Side-chain changes in a minibinder against an RNA-processing protein

The binder covers two neighbouring patches on its target, an RNA-processing protein. One is a helix displaying proline, leucine and tryptophan beside a cluster of glutamates. The other combines a short strand with several aromatic side chains. The structures and binding effects described here are all computed, not measured.

Target sequence: MEEEFVRVPQDRVGTIIGKKGKTKEEIEKNLNVDIVIKDGVVRISEKNTEDPLAVWKAKDVIKAMARGFSPEKAFQLFKNGKILEILDLNQYTRTKNDLLREKGRVIGKNGKTREYIEHMTGAYISVYGKTVSFIGNFEEVYDAKKAVQILLEGKPHSAAYYYLENAAKERKKENKIKIWKESK

Starting binder sequence: DDRIDRIIAALLKRIRETGSDGLRQYLAHFLLKNVDDESLDRVRRRYRDDPNAQRIVRFVERRR

The two are predicted to dock like this:
């Protein structure tokens, strides 16, 4: 029987459990796992021994909520092809002031930068603590992550938006799934 | 890592059974995030007769 442990921020525990335990229950039902939460640690266990992916996906759903996603957004990870990517801001910043500045650049005034990236890519984005996290299919997450990295490298917002606009045009031109094609 | 290997096997089995492009995308991302070059070579050799595995491994190799 496989089991995994995930430590979650204390202020995210309530979101992961949900009202009357409904969020936790939904994860258990969809992935056929048992979840026990105690002292900020989430223990995830298989209910049957034949699906090693179940615990792995449950871990991603829990991590998504721990990194600030709503349950509804985290539940996208039940679907085949939806992935979670977590970008650690410590790799881009050395000081607390750098961290706050980079988070502000990614969110943008009134959240407009994050919303634009989400709109252009279809990915969901969460800025929480020292991470920027992404949920979507492979291409959505790749494009959104690249745009965020452009911002984290100190480039102007227009550079990130230009990237996104070109990426969107290329997806439309090629018209379907590119993961198998050799573009370079 | 035995858990990683079991997940790869399960994903490839389901890809063979369903043809799901979503699962192909998931496996590609999984390999990029969780599998080093040595382990990727092992996957390529172990699944040499699986066209899905070969395509996905080539995709991952070119992204590194």
């Amino acid at each position: 029987m496989e089991e995994e442990f995930v430590r979650v921020p204390q202020d995210r525990v309530g979101t992961i459990i949900g009202k009357k335990g409904k969020t936790k229950e939904e994860i258990e039902k969809n992935l056929n796992v048992d979840i026990v939460i105690k002292d900020g640690v989430v223990r995830i266990s298989e209910k049957n021994t034949e699906d090693p992916l179940a615990v792995w996906k449950a871990k991603d759903v829990i991590k998504a909520m721990a990194r600030g996603f709503s349950p509804e957004k985290a539940f996208q990870l039940f679907k085949n092809g939806k992935i979670l990517e977590i970008l650690d801001l410590n790799q881009y910043t050395r000081t607390k002031n750098d961290l706050l500045r980079e988070k502000g650049r990614v969110i943008g005034k009134n959240g407009k930068t994050r919303e634009y990236i989400e709109h252009m890519t279809g990915a969901y984005i969460s800025v929480y603590g020292k991470t920027v996290s992404f949920i979507g299919n492979f291409e959505e997450v790749y494009d959104a992550k690249k745009a965020v990295q452009i911002l984290l490298e100190g480039k102007p917002h227009s550079a990130a938006y230009y990237y996104l606009e070109n990426a969107a045009k290329e997806r439309k031109k090629e018209n379907k799934i590119k993961i198998w094609k050799e573009s370079k | 890592d035995d858990r990683i290997d079991r997940i790869i096997a399960a994903l490839l089995k389901r890809i063979r059974e369903t043809g799901s492009d979503g699962l192909r995308q998931y496996l590609a991302h999984f390999l990029l995030k969780n599998v080093d070059d040595e382990s990727l070579d092992r996957v390529r050799r172990r699944y040499r007769d699986d066209p899905n595995a070969q395509r996905i491994v080539r995709f991952v190799e070119r992204r590194r």

Binder helix 1 lies against target P52, L53 and W56, helix 4 against target F138, I179 and W180, and helix 2 spans both patches. Each step alters the working design, the best binder up to that point, and is judged against it.

Step 1 makes R63->M in helix 4, where the arginine has no lasting partner on the target. The modelled interface improves, and the change is kept. Methionine rests against target Y142, probably adding nonpolar contact at the rim.

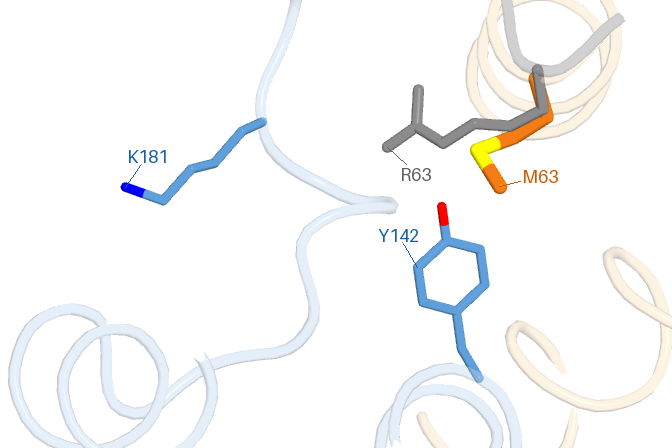
R63->M near target Y142 and K181, with the old side chain gray, the new one orange and target residues blue. Throughout, dashed lines are the polar contacts of just the one model drawn; the text goes by what most predictions agree on, which may be fewer bonds.

Step 2, R55->E in helix 4, replaces an arginine paired with target E182. The change is predicted to be neutral and is not kept. Glutamate lies against target W180 instead, perhaps an even trade.

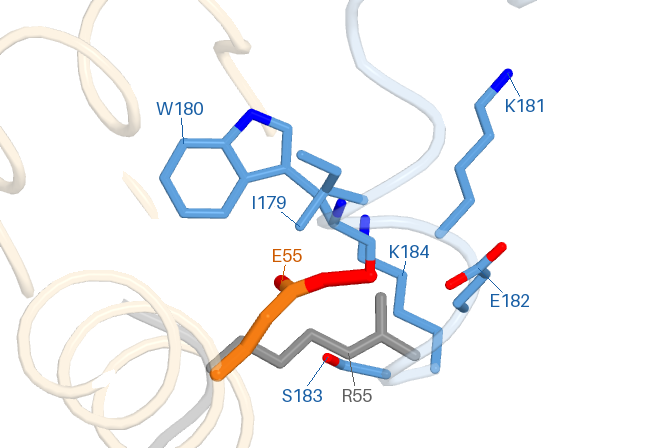
R55->E beside target I179 through K184.

Step 3 combines R3->H and I7->L in helix 1 with D21->H in helix 2. Binder R3 forms salt bridges with target E2 and E4 and touches W56, I7 covers target P52 and W56, and D21 hydrogen-bonds to target W180. The predicted effect is negative, so the set is dropped. H3 has only a hydrogen bond to target E2, L7 shifts from target P52 to L53, and H21 meets target K184. The lost salt bridges or W180 bond could be responsible.

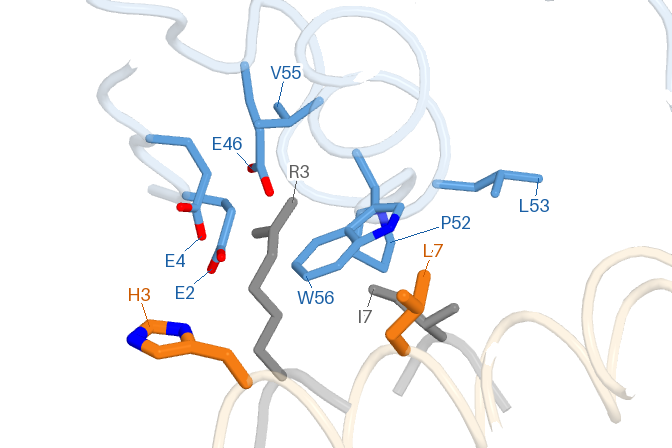
R3->H and I7->L near target E2, E4, P52, L53 and W56.

Step 4 pairs I7->L with L32->Q in helix 2, whose leucine touches target F138. This is predicted to be severely damaging and is discarded. L7 keeps target W56 but loses P52, and Q32 finds no stable partner. Nonpolar contact thins on both patches, a likely cause.

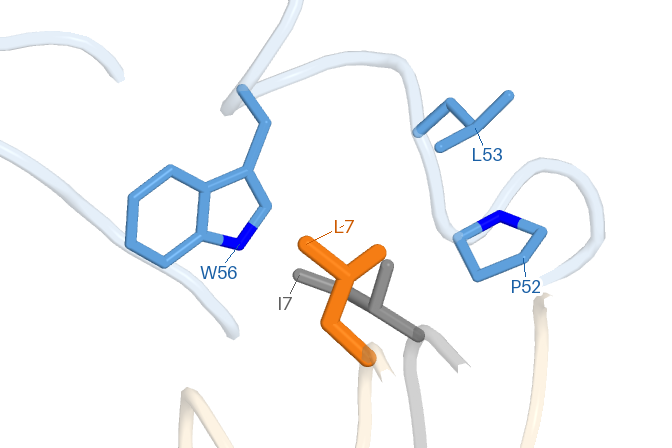
I7->L near target P52, L53 and W56.

Step 5 makes R3->L, I7->V and R55->E, replacing the arginines paired with target E2, E4 and E182 and the isoleucine on P52 and W56. Predicted binding is improved, and all three enter the working design. L3 spreads across target E2, E4, P52 and W56, V7 retains the isoleucine's partners, and E55 touches target W180. Binder R6 also gains a salt bridge to target E46. Since R55->E alone was neutral, a snugger helix 1 is the likelier explanation.

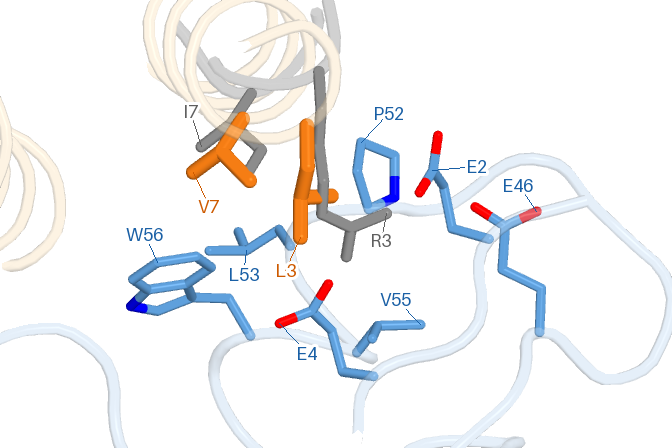
R3->L and I7->V near target E2, E4, P52 and W56.

Step 6 tries R6->F and V7->T. Both old residues touch target P52, with R6 also bridging target E2 and E46 and V7 touching target W56. The modelled interface deteriorates sharply, and neither is kept. F6 holds only target P52, while T7 leaves it and hydrogen-bonds to target W56. Removing a positive charge from this acidic corner is plausibly costly.

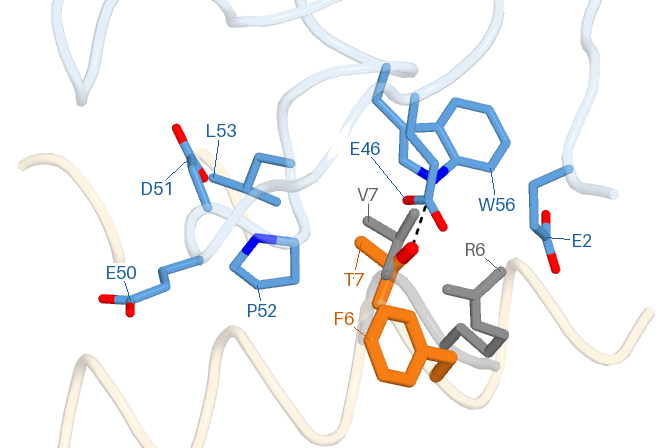
R6->F and V7->T near target E2, E46, P52 and W56.

Step 7 is Q25->V in helix 2. The glutamine touches target F138 and W180 and hydrogen-bonds to the F138 backbone. The change is predicted to be deleterious and is dropped. Valine contacts target G81, F138, I179 and W180 but cannot make that bond, and binder D21 loses its own to target W180. The added packing apparently does not compensate.

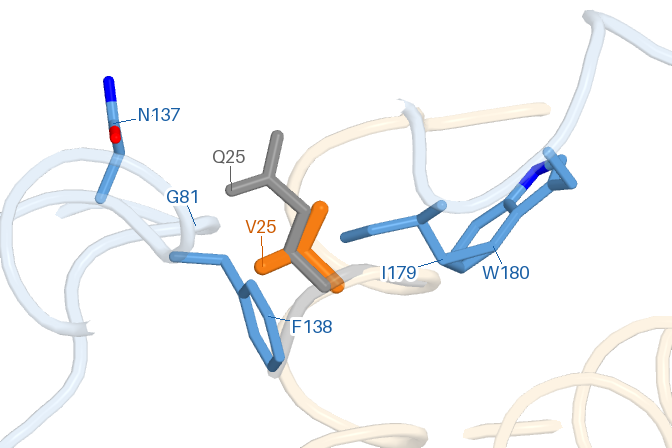
Q25->V among target G81, F138, I179 and W180.

Step 8 makes R6->K and L11->P in helix 1, where R6 pairs with target E2 and E46 and L11 touches target L53. Predicted binding is greatly reduced, and the working design stands. K6 makes no persistent contact, and although P11 reaches target P52 and L53, binder L3 loses target E4 and P52. Proline may distort the helix, compounding the loss of the salt bridges.

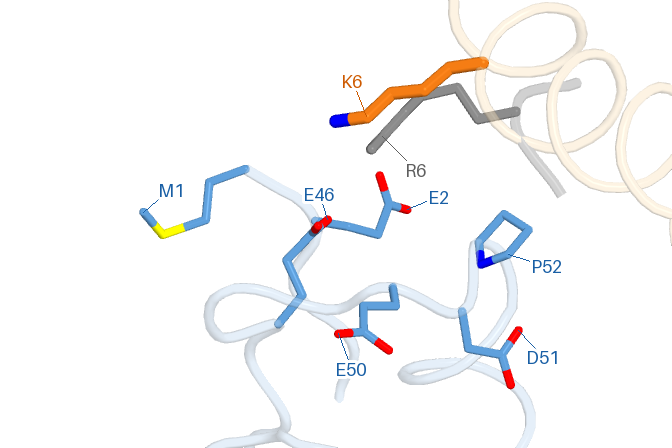
R6->K near target E2, E46 and P52.

Step 9 brings together D21->Q, H29->K and E55->D. Binder D21 and E55 both contact target W180, while H29, in helix 2, sits against target I83 and F138 and hydrogen-bonds to E85. The predicted effect is strongly negative, so none is retained. K29 forms a salt bridge with target E85, but Q21 only grazes target I177 and W180, and D55 disengages. A looser hold on W180 may contribute.

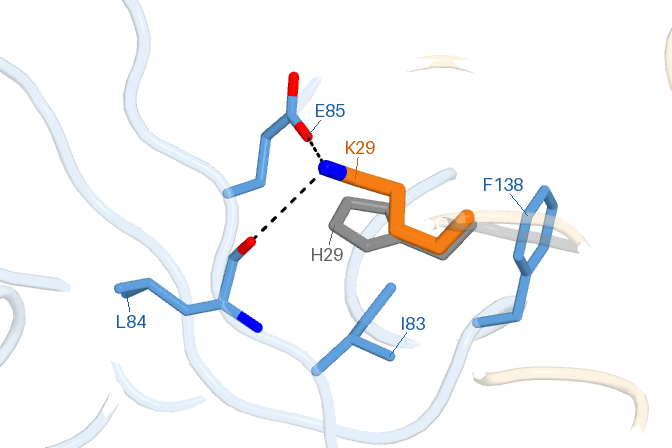
H29->K near target I83, E85 and F138.

Step 10 changes that histidine alone, H29->V, at its site among target I83, E85 and F138. This is predicted to be highly deleterious and is set aside. Valine still touches I83 and F138 but has no bond to E85, and binder L32 loses target F138. Histidine seems to supply both a polar link and a shape that supports neighbouring packing.

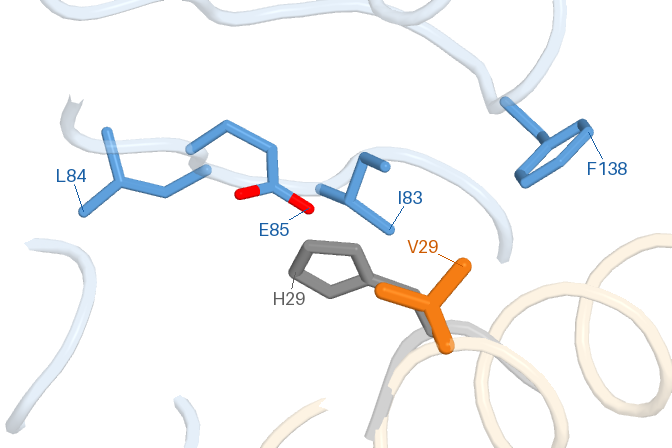
H29->V near target I83, E85 and F138.

Step 11 combines N34->L in helix 2 with R62->K in helix 4. The asparagine touches target W56, and the arginine pairs with target E182. The modelled interface deteriorates, and both are dropped. L34 stays on target W56, whereas K62 merely brushes target S183, suggesting that the shorter lysine cannot sustain the salt bridge.

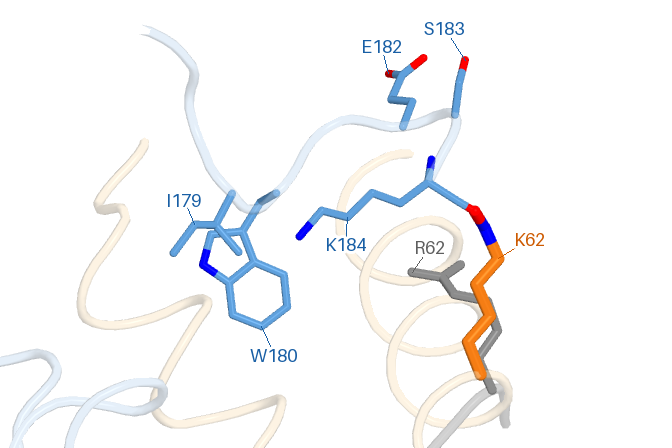
R62->K near target W180, E182 and S183.

Step 12, D2->Y in helix 1, replaces an aspartate close to the similarly charged target E2. Predicted binding is essentially unchanged, so aspartate stays. Tyrosine leans on that glutamate, but relieving repulsion at the helix tip seems to matter little.

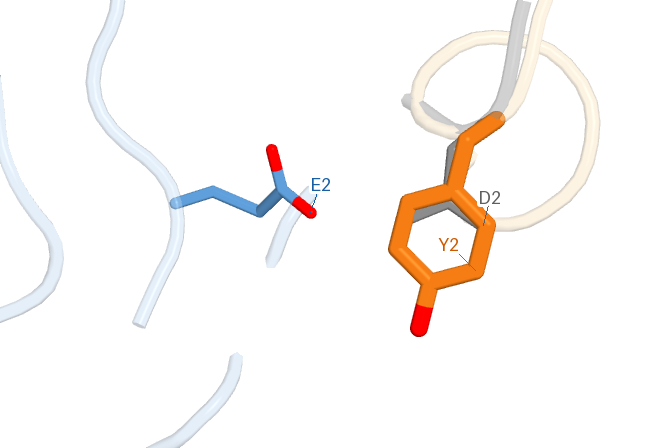
D2->Y beside target E2.

Step 13 makes R16->A in helix 1 and D21->E. The arginine has no regular target partner, and the aspartate hydrogen-bonds to target W180. The pair is predicted to be beneficial and is carried forward. A16 remains out of contact, while E21 keeps the bond and also lies against the tryptophan. Its extra methylene may help, though the two changes are not tested separately.

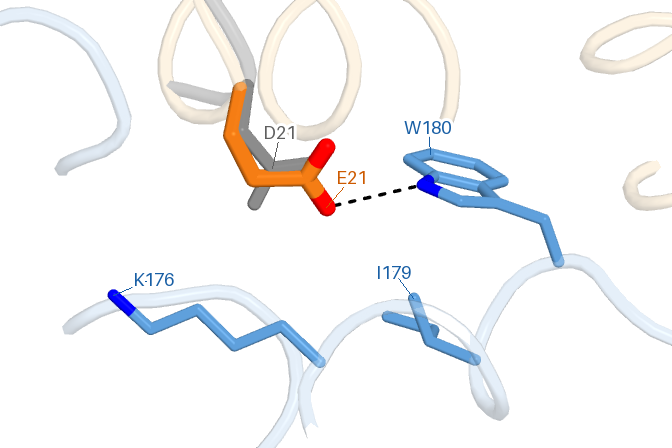
D21->E near target K176, I179 and W180.

Step 14 alters helix 2 with L23->V, R24->Y and L32->F, at positions touching target N80, W180 and F138 respectively. The set is predicted to be very damaging and is discarded. V23 and Y24 keep those partners, but F32 loses target F138, and the binder's E21 bond and A28 contact to target W180 disappear. The bulky rings may fit poorly here.

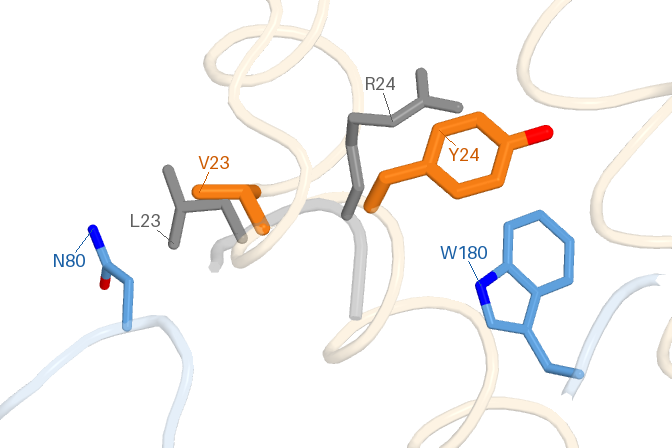
L23->V and R24->Y near target N80 and W180.

Step 15 tries L3->K, I4->V and H29->V. Binder L3 and I4 both touch target W56, and H29 bonds to target E85. Predicted binding is much reduced, and nothing is kept. K3 pairs with target E4 but leaves P52 and W56, V4 scarcely reaches target W56, and V29 again lacks the E85 bond. Given step 10, H29->V could suffice to explain this.

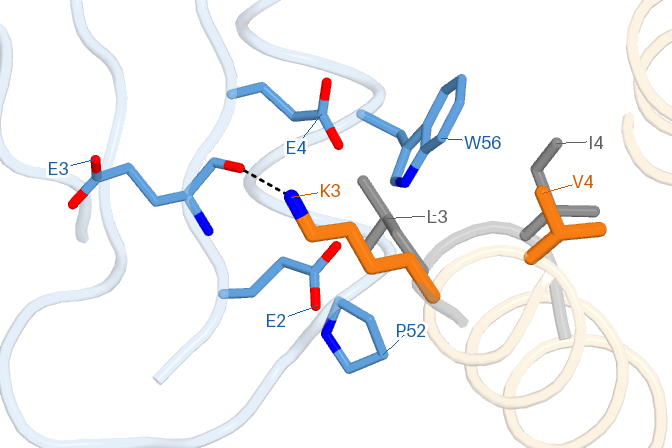
L3->K and I4->V near target E2, E3, E4, P52 and W56.

Step 16 is E38->A in helix 3, where the glutamate makes no consistent contact with the target. It is predicted to be tolerated, without gain, and is not adopted. Alanine makes none either, as expected away from the interface.

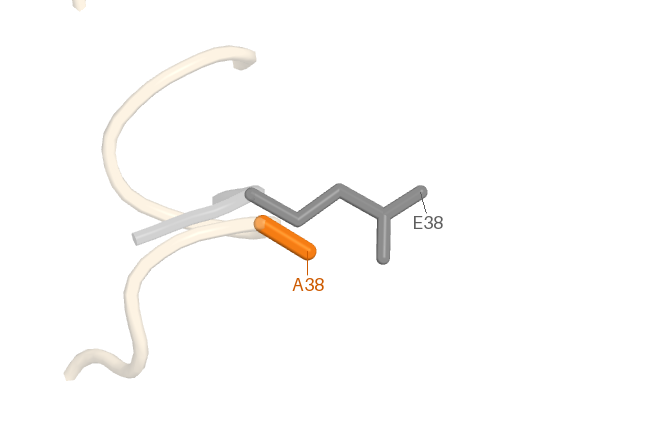
E38->A, with no target residue near enough to be drawn.

The best design overall is the working design from step 13, carrying R3->L, I7->V, R16->A, D21->E, R55->E and R63->M. It is predicted to be far better than the start, and its interface is modelled with confidence.

Final binder sequence: DDLIDRVIAALLKRIAETGSEGLRQYLAHFLLKNVDDESLDRVRRRYRDDPNAQEIVRFVERMR

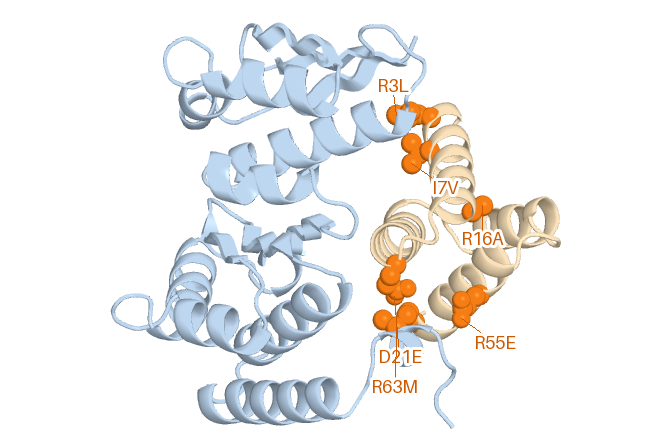
The final complex, with the target pale blue, the binder pale orange and side chains that differ from the start as orange spheres.

Over target P52, L53 and W56, the predictions favor aliphatic side chains, namely binder L3, I4, V7 and L11. They favor arginine at binder positions 6 and 62, facing target E2 and E46 at one end and E182 at the other. Around target F138 and E85, they favor binder Q25 and H29, which can both pack and hydrogen-bond, with leucine at 32, although the Q25 bond is absent from the final model. Glutamates at binder 21 and 55 suit target W180, and methionine at 63 suits target Y142.

The predictions argue most directly against valine at binder 25 or 29. With less certainty, because these changes come in groups, they also disfavor lysine in place of the bridging arginines, proline within helix 1, leucine or threonine at 7, and glutamine or phenylalanine at 32.